Sequence changes in a nanobody designed against a RusA-like resolvase

The target was a RusA-like resolvase from Micrococcaceae.

Target sequence: MPELFIPQPADWINANQREHWAPRARRTKEWRRTAGLMARTARIGPYQRIHVTAHVHKKTRHAYDAHNLVPTLKAVMDGLVDAQVIPDDTNAHLTGPDPREGDARPHAPGITLTITQEETWTSH

Starting nanobody, numbered sequentially along the chain: EVQLVESGGGLVQPGRSLTLSCAASGFTVSTALMGWYRQAPGKQRELVAAIYRTVIDYADSVKGRFTISRDNAKNSIYLQMNSLRPEDTALYYCAAEPSGDDREYWGQGTQVTVSS

Predicted complex (target, then binder):
């Protein structure tokens, strides 16, 4: 059951954040590209169907950070598809992602993915 | 062509409920990042609720009162708004980032007014 660490390559993507000089699209591309690179480097997949748990490592703990994860998680999943970890992100190939609060990492913020291969059959 | 069409806004009394709908075309909602945002006069646009696959986020101010949901067969999302307060008065927008697409698409908005 591989773990894959995605180091934070850009600010977290906040669905309600105003755009700054680093447009949201640019941050999305950085997270997507980094997730794909880490998956290819670790030779993750190809798999037919996976479940993903995502432990989020912020620099510090913040009780209000949960609602900032959704766009970041989408970008990361798109990156896994780009790297051909799974054929596409439909329900036939992907369950989750399931976000969890991870330990704070002041010097190495990012996301740890736990990737569990699942059966594509309903019976054995 | 991506389109998002909101409906269901209106004038309601405090404590009442309202359901917003957003019908999407040009992409599949089941794998998209979908969200509801609101903007009150003189205020910045803020997240109300977001859904991506199994992951749902809510703004702290609406937790326990509002519920986002998705109907994949109708290619639509909804916002159930219960226990409405005057502070919920705003223009409510549906927003989307389709699968594999980093562009944000927005609807025109539907007005919700909570007043006696």
């Amino acid at each position: 059951m591989p773990e894959l660490f995605i180091p934070q390559p850009a600010d977290w993507i906040n669905a309600n954040q105003r755009e700054h000089w680093a447009p949201r699209a640019r941050r999305t591309k950085e997270w997507r590209r980094t997730a794909g690179l880490m998956a290819r480097t670790a030779r993750i997949g190809p798999y037919q169907r996976i479940h993903v748990t995502a432990h989020v490592h912020k620099k510090t703990r913040h009780a209000y950070d949960a609602h900032n994860l959704v766009p970041t998680l989408k970008a990361v999943m798109d990156g896994l598809v780009d790297a051909q970890v799974i054929p596409d992100d439909t329900n036939a190939h992907l369950t989750g992602p399931d976000p969890r609060e991870g330990d704070a990492r002041p010097h190495a913020p990012g996301i740890t993915l736990t990737i569990t291969q699942e059966e594509t059959w309903t019976s054995h | 062509e991506v389109q998002l069409v909101e409906s269901g806004g209106g004038l309601v009394q405090p404590g009442r409920s309202l359901t917003l709908s957003c019908a999407a075309s040009g992409f599949t909602v089941s794998t998209a990042l979908m969200g509801w945002y609101r903007q009150a006069p003189g205020k910045q646009r803020e997240l109300v609720a977001a859904i991506y696959r199994t992951v749902i986020d809510y703004a702290d101010s609406v937790k326990g009162r509002f519920t986002i949901s998705r109907d994949n067969a109708k290619n639509s999302i909804y916002l159930q708004m219960n226990s409405l307060r005057p502070e919920d008065t705003a223009l409510y927008y549906c927003a989307a980032e389709p699968s594999g697409d980093d562009r944000e698409y927005w609807g025109q908005g539907t007005q919700v007014t909570v007043s006696s």

All structures and outcomes here were computational predictions, and none was confirmed by experiment.

The first variant made two changes in the nanobody's CDR2 loop, Thr54→Ser and Asp57→Glu. Thr54 had only grazed target Gly96, Pro97 and Asp98, while Asp57 had rested against target His67 and Val70. Computed binding went up, and the variant replaced the starting design as the incumbent. Ser54 hydrogen-bonded to the backbone of target Pro97, and Glu57 lay against target Asn68. The added bond may have helped, but the two effects could not be separated.

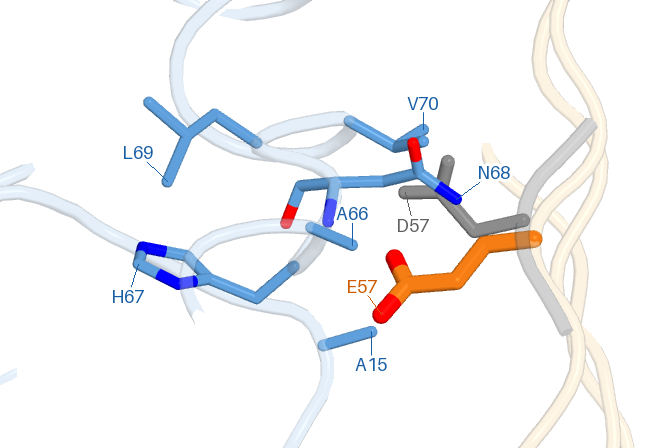
Asp57→Glu near target His67, Asn68 and Val70, with the old side chain gray, the new one orange and target residues blue. Each close-up shows one of several predicted models, with close polar atoms joined by dashes; the text counts only contacts that most of the models share.

Val55→Phe enlarged a CDR2 residue that sat against target Val70 and Pro99. The modelled interaction became much weaker, and the change was dropped. Phe55 kept both contacts and reached target His67, but nanobody Leu33 lost touch with target Val70, suggesting that the bulky ring disturbed neighboring packing.

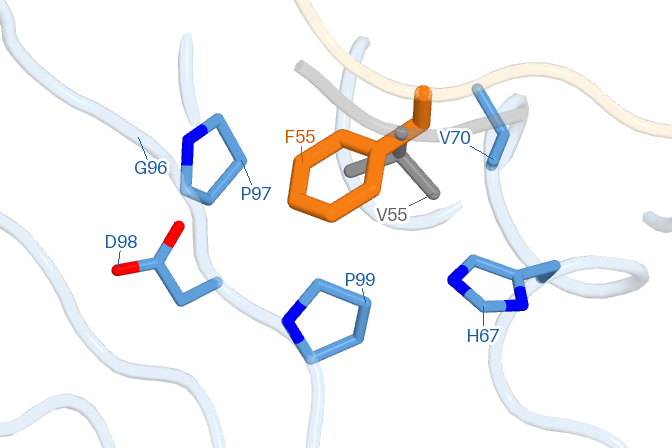
Val55→Phe beside target His67, Val70 and Pro99.

In CDR3, Pro98→Val was paired with Asp102→Glu. The proline's backbone had hydrogen-bonded to target Lys74, and the aspartate had touched target Thr28. Computed binding fell sharply, so the incumbent stayed. Val98 and Glu102 merely brushed target Lys74 and Arg32, respectively, and nanobody Gly100 lost its backbone bonds to target Arg32 and Asp78. The loop had probably shifted as a whole.

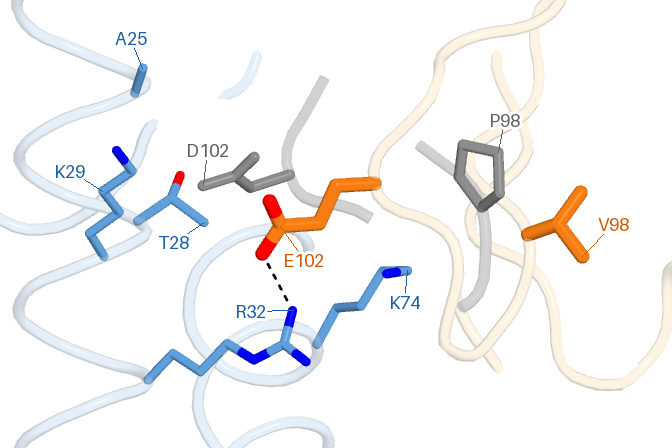
Pro98→Val and Asp102→Glu with target Thr28, Arg32 and Lys74.

Arg53→Ser shortened a CDR2 residue that had hydrogen-bonded to target Asn91 and to the target backbone at Asp89, Leu94 and Gly96, while also leaning on Leu94. The variant was expected to be a much weaker binder and was set aside. It could not be placed reliably on the target, plausibly because serine was too short to span that network.

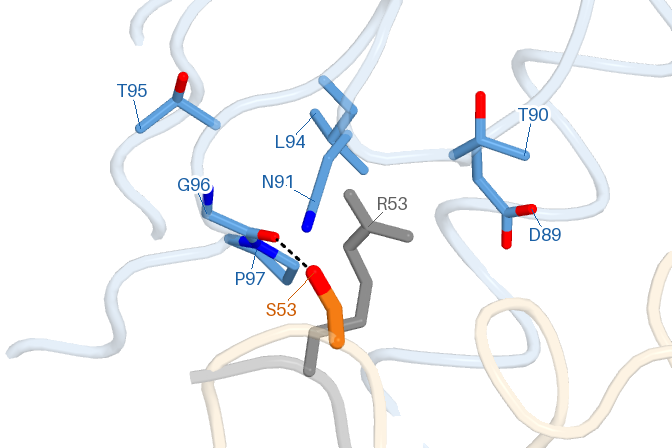
Arg53→Ser with target Asp89, Asn91, Leu94 and Gly96.

Gly100→Arg added a side chain where the CDR3 backbone bonded to target Arg32 and Asp78. The modelled interaction grew stronger, and this variant became the incumbent. Arg100 preserved both bonds, lay along target Asp78 and Val81, and formed a salt bridge with target Asp82. A long, positive side chain apparently suited this acidic stretch of helix enough to offset the like charge of target Arg32 nearby.

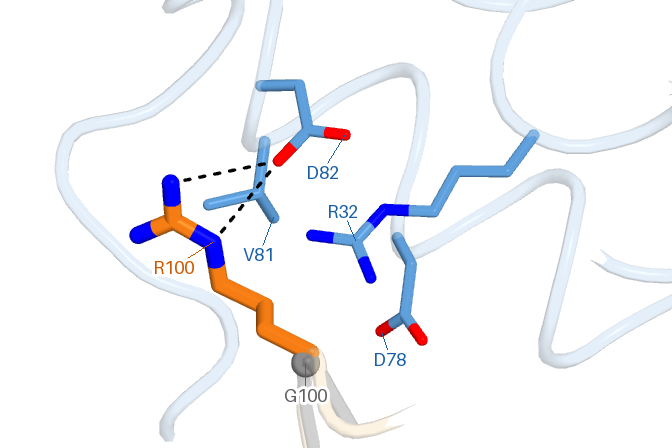
Gly100→Arg among target Arg32, Asp78, Val81 and Asp82.

Val55→Ile and Glu57→Tyr were introduced together in CDR2. Val55 had contacted target Val70, Pro97 and Pro99; Glu57 had touched target His67 and Val70 and bonded to the target backbone at Asn68 and Leu69. Computed binding rose, and both changes were carried forward. Ile55 added target His67 to the valine's contacts, and Tyr57 spread across target Ala15, Asp65, His67 and Asn68. Fuller packing was a likely cause, although neither change could be credited alone.

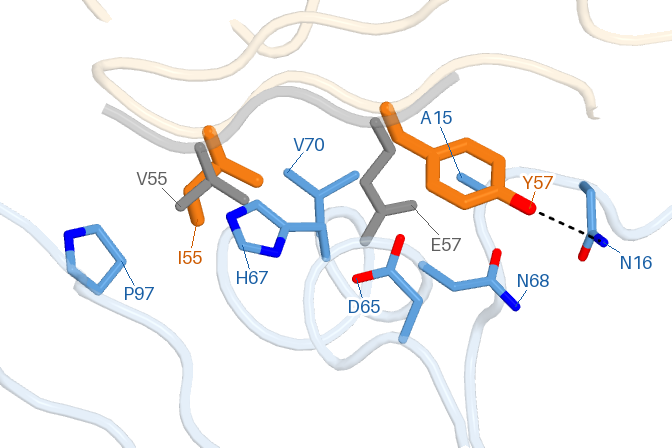
Val55→Ile and Glu57→Tyr with target Ala15, Asp65, His67, Asn68, Val70 and Pro97.

The next variant combined Ile55→Asp in CDR2 with Asp101→Phe in CDR3. Ile55 had nestled among target His67, Val70, Pro97 and Pro99, and the backbone of Asp101 had bonded to target Lys74. The modelled interaction weakened greatly, and neither change was kept. No dependable arrangement of the complex emerged. Placing a charge on a largely nonpolar patch may have been costly, but the phenylalanine could also have contributed.

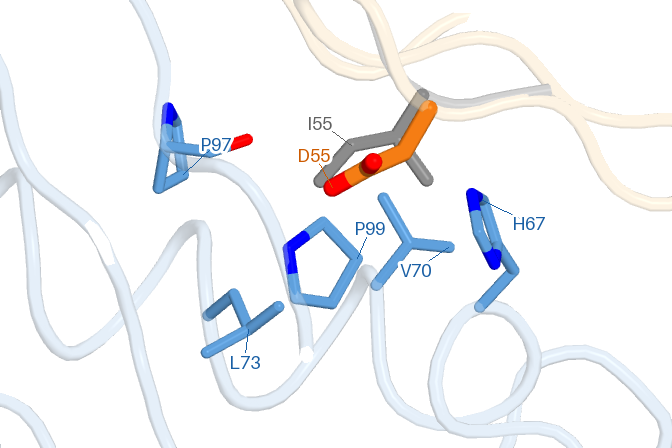
Ile55→Asp, laid onto the earlier design's pose, with target His67, Val70, Pro97 and Pro99.

Asp102→Glu was then made alone, lengthening a CDR3 residue that touched target Thr28 and formed a salt bridge with target Arg32. Computed binding was essentially unchanged, and the incumbent remained. Glu102 retained both interactions and also reached target Ala25 and Lys29. Either acid seemed to serve, which pointed to Pro98→Val as the likelier cause of the earlier paired loss, albeit in a different background.

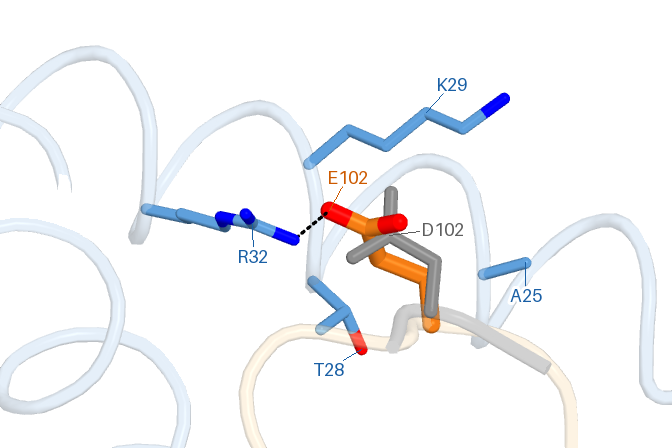
Asp102→Glu beside target Ala25, Thr28, Lys29 and Arg32.

Ile55→Met and Pro98→Gly altered, respectively, the CDR2 contact with the patch around target Val70 and the CDR3 residue whose backbone bonded to target Lys74. A much weaker binder was predicted, and the pair was discarded. Met55 traded target Pro97 for Leu73, and Gly98 kept the backbone bond. Nanobody Thr31, Leu47 and Tyr57 lost their respective contacts with target Asp89, Asn16 and Asp65. Greater flexibility at either changed position may have unsettled the fit.

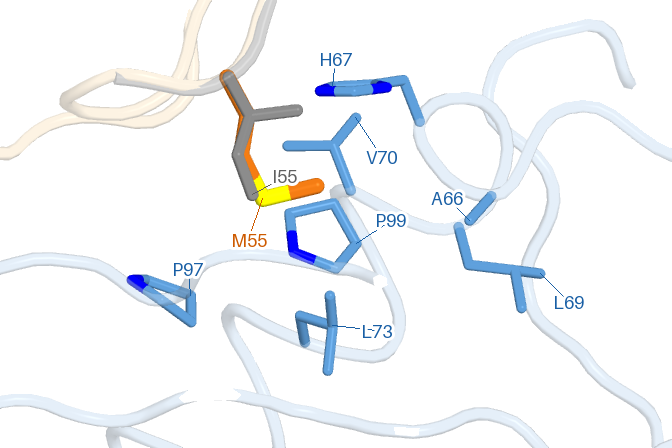
Ile55→Met with target His67, Val70, Leu73, Pro97 and Pro99.

Tyr57→Lys replaced the CDR2 ring that covered target Ala15, Asp65, His67 and Asn68. The modelled interaction held about level, so tyrosine stayed. Lys57 touched target Asn68 and formed a salt bridge with target Asp65, while nanobody Glu104 gained one with target Arg24. Charge pairing may have compensated for the reduced packing.

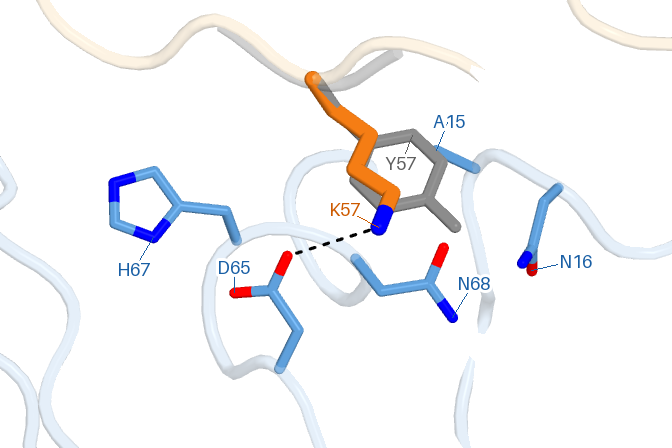
Tyr57→Lys near target Ala15, Asp65, His67 and Asn68.

Arg53→Ile put a nonpolar side chain where CDR2 hydrogen-bonded to the target loop running from Asp89 to Gly96. Computed binding dropped steeply, and arginine was retained. Ile53 rested on target Leu94, Gly96 and Pro97, and nanobody Ser54 bonded to the backbone of that glycine, but the arginine's bonds were gone, along with some packing elsewhere. Nonpolar contact seemed a poor substitute for hydrogen-bond donors here.

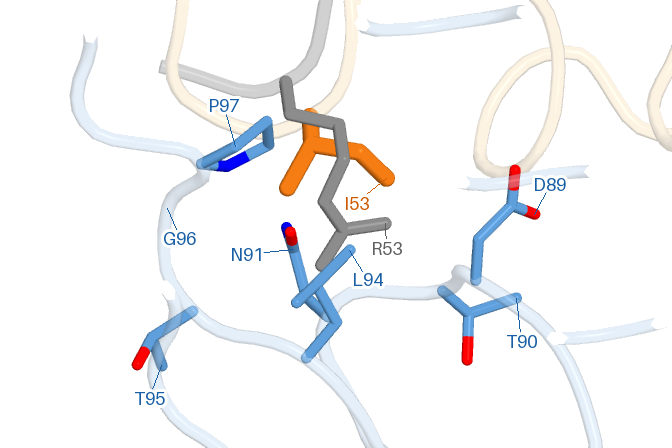
Arg53→Ile with target Asp89, Asn91, Leu94, Gly96 and Pro97.

Arg100→Glu reversed the charge of the CDR3 residue that lay against target Asp78 and Val81 and bonded through its backbone to target Arg32 and Asp78. The variant was expected to bind far more weakly and was not adopted. Glu100 made no lasting contact, and nanobody Ser99 and Asp101 lost their bonds to target Asp89 and Lys74, respectively. Repulsion from target Asp78 and Asp82 probably displaced the loop.

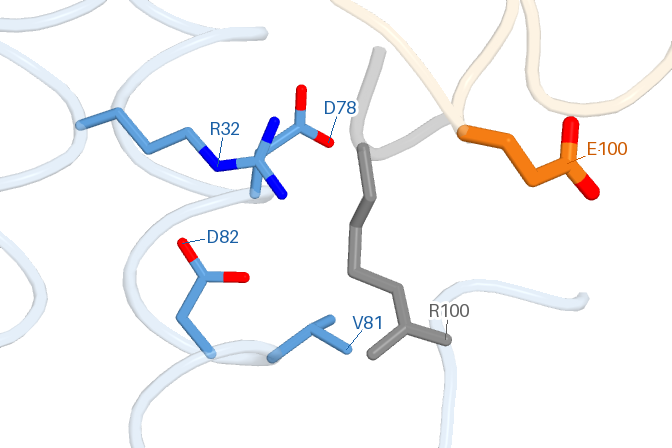
Arg100→Glu among target Arg32, Asp78, Val81 and Asp82.

Tyr57→Thr and Arg100→Asn placed smaller polar residues at the CDR2 contact around target His67 and the CDR3 contact around target Asp78. Computed binding went down, leaving the incumbent in place. Thr57 touched target His67 and hydrogen-bonded to target Asn68, while Asn100 kept only the backbone bond to target Asp78. Nanobody Asp102 lost its salt bridge to target Arg32, although nanobody Glu104 gained one to target Arg24. Reduced coverage at either site could have explained the decline.

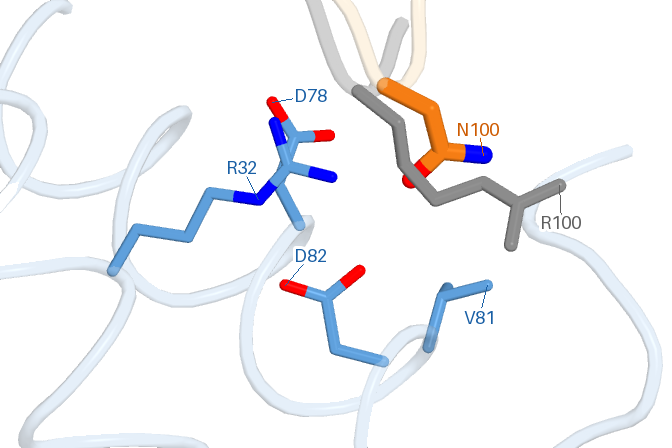
Arg100→Asn with target Arg32, Asp78, Val81 and Asp82.

Arg53→Gly was combined with Tyr57→Phe in CDR2, affecting the side chain bonded to the target's Asp89–Gly96 loop and the ring lying over target Ala15, Asp65, His67 and Asn68. The modelled interaction weakened, and the incumbent stood. Gly53 scarcely reached target Gly96, whereas Phe57 kept the ring's contacts and added target Asn16. Nanobody Tyr52 and Ser54 gained hydrogen bonds to the target, while nanobody Ser99 and Arg100 lost bonds to target Asp89 and Asp78. The missing arginine was the likelier cause, though the pairing left this unproven.

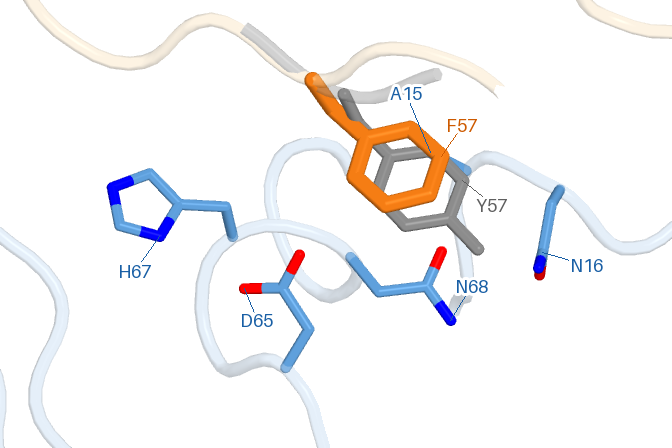
Tyr57→Phe beside target Ala15, Asn16, Asp65, His67 and Asn68.

Arg53→Ser was repeated on the current incumbent, where the arginine still bonded to target Asn91 and the surrounding backbone. Computed binding fell far below that of the incumbent, which was kept. Ser53 bonded only to the backbone of target Gly96. Nanobody Tyr52 picked up target Asp89, but CDR3 lost hydrogen bonds to target Asp89 and Asp78, suggesting that the arginine also helped to seat the neighboring loop.

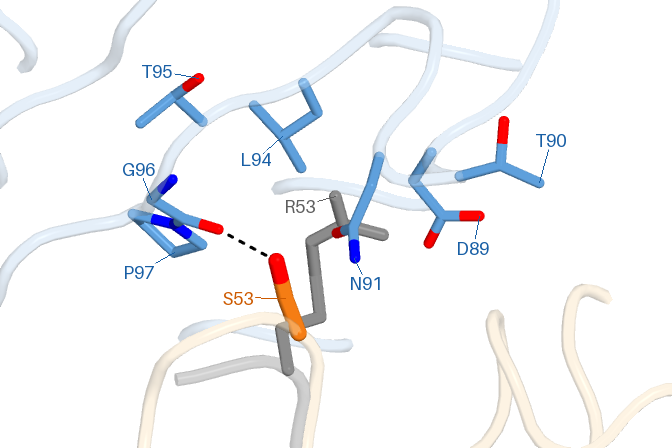
Arg53→Ser near target Asp89, Asn91, Leu94 and Gly96.

Tyr57→Phe in CDR2 was paired with Glu97→Ile in CDR3. The tyrosine had covered target Ala15, Asp65, His67 and Asn68, and the glutamate had touched target Lys74 and formed a salt bridge with target Arg24. The variant was expected to bind about as well as the incumbent and did not replace it. Phe57 again added target Asn16, and Ile97 stayed against target Lys74 without the salt bridge. Neither the hydroxyl nor the bridge appeared essential, unless opposing effects had cancelled.

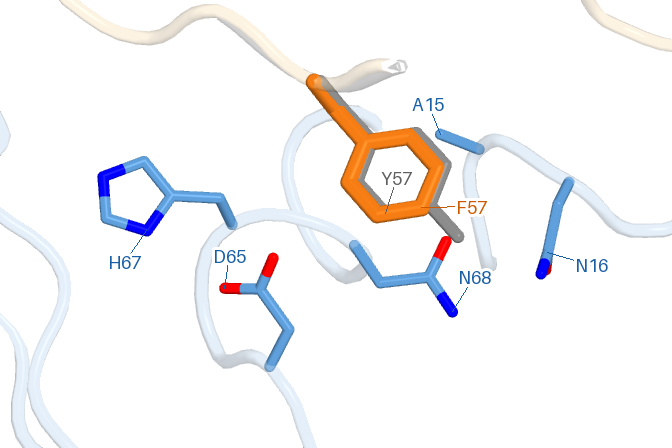
Tyr57→Phe with target Ala15, Asn16, Asp65, His67 and Asn68.

The best design overall carried Thr54→Ser, Val55→Ile, Asp57→Tyr and Gly100→Arg. Its modelled interaction was much stronger than that of the starting nanobody, and its interface was predicted with confidence.

Final sequence: EVQLVESGGGLVQPGRSLTLSCAASGFTVSTALMGWYRQAPGKQRELVAAIYRSIIYYADSVKGRFTISRDNAKNSIYLQMNSLRPEDTALYYCAAEPSRDDREYWGQGTQVTVSS

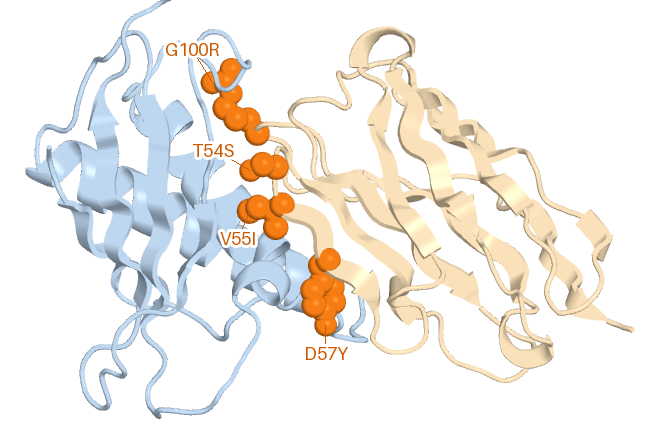
The final complex, with the target pale blue, the nanobody pale orange and side chains that differ from the start as orange spheres.

Taken together, the predictions favored an interface carried by CDR2 and CDR3. Nanobody position 53 called for arginine, whose reach and hydrogen-bond donors matched the target's Asp89–Gly96 loop. Position 55 did best with a compact, branched nonpolar residue, isoleucine or valine, against target Val70 and Pro99. Position 57 was more permissive, accepting an aromatic ring or a lysine near target Asp65. In CDR3, the predictions favored arginine at 100 beside target Asp78 and Val81, either acid at 102 facing target Arg32, and probably proline at 98 to hold the loop's shape. Nanobody Leu33 and Tyr52 also lay against target Val70 and Lys74 but were never varied. The predictions most clearly disfavored replacing Arg53, placing phenylalanine at 55 or putting a negative charge at 100. Aspartate or methionine at 55, phenylalanine at 101 and loss of Pro98 also accompanied large falls in computed binding, but were seen only in paired changes.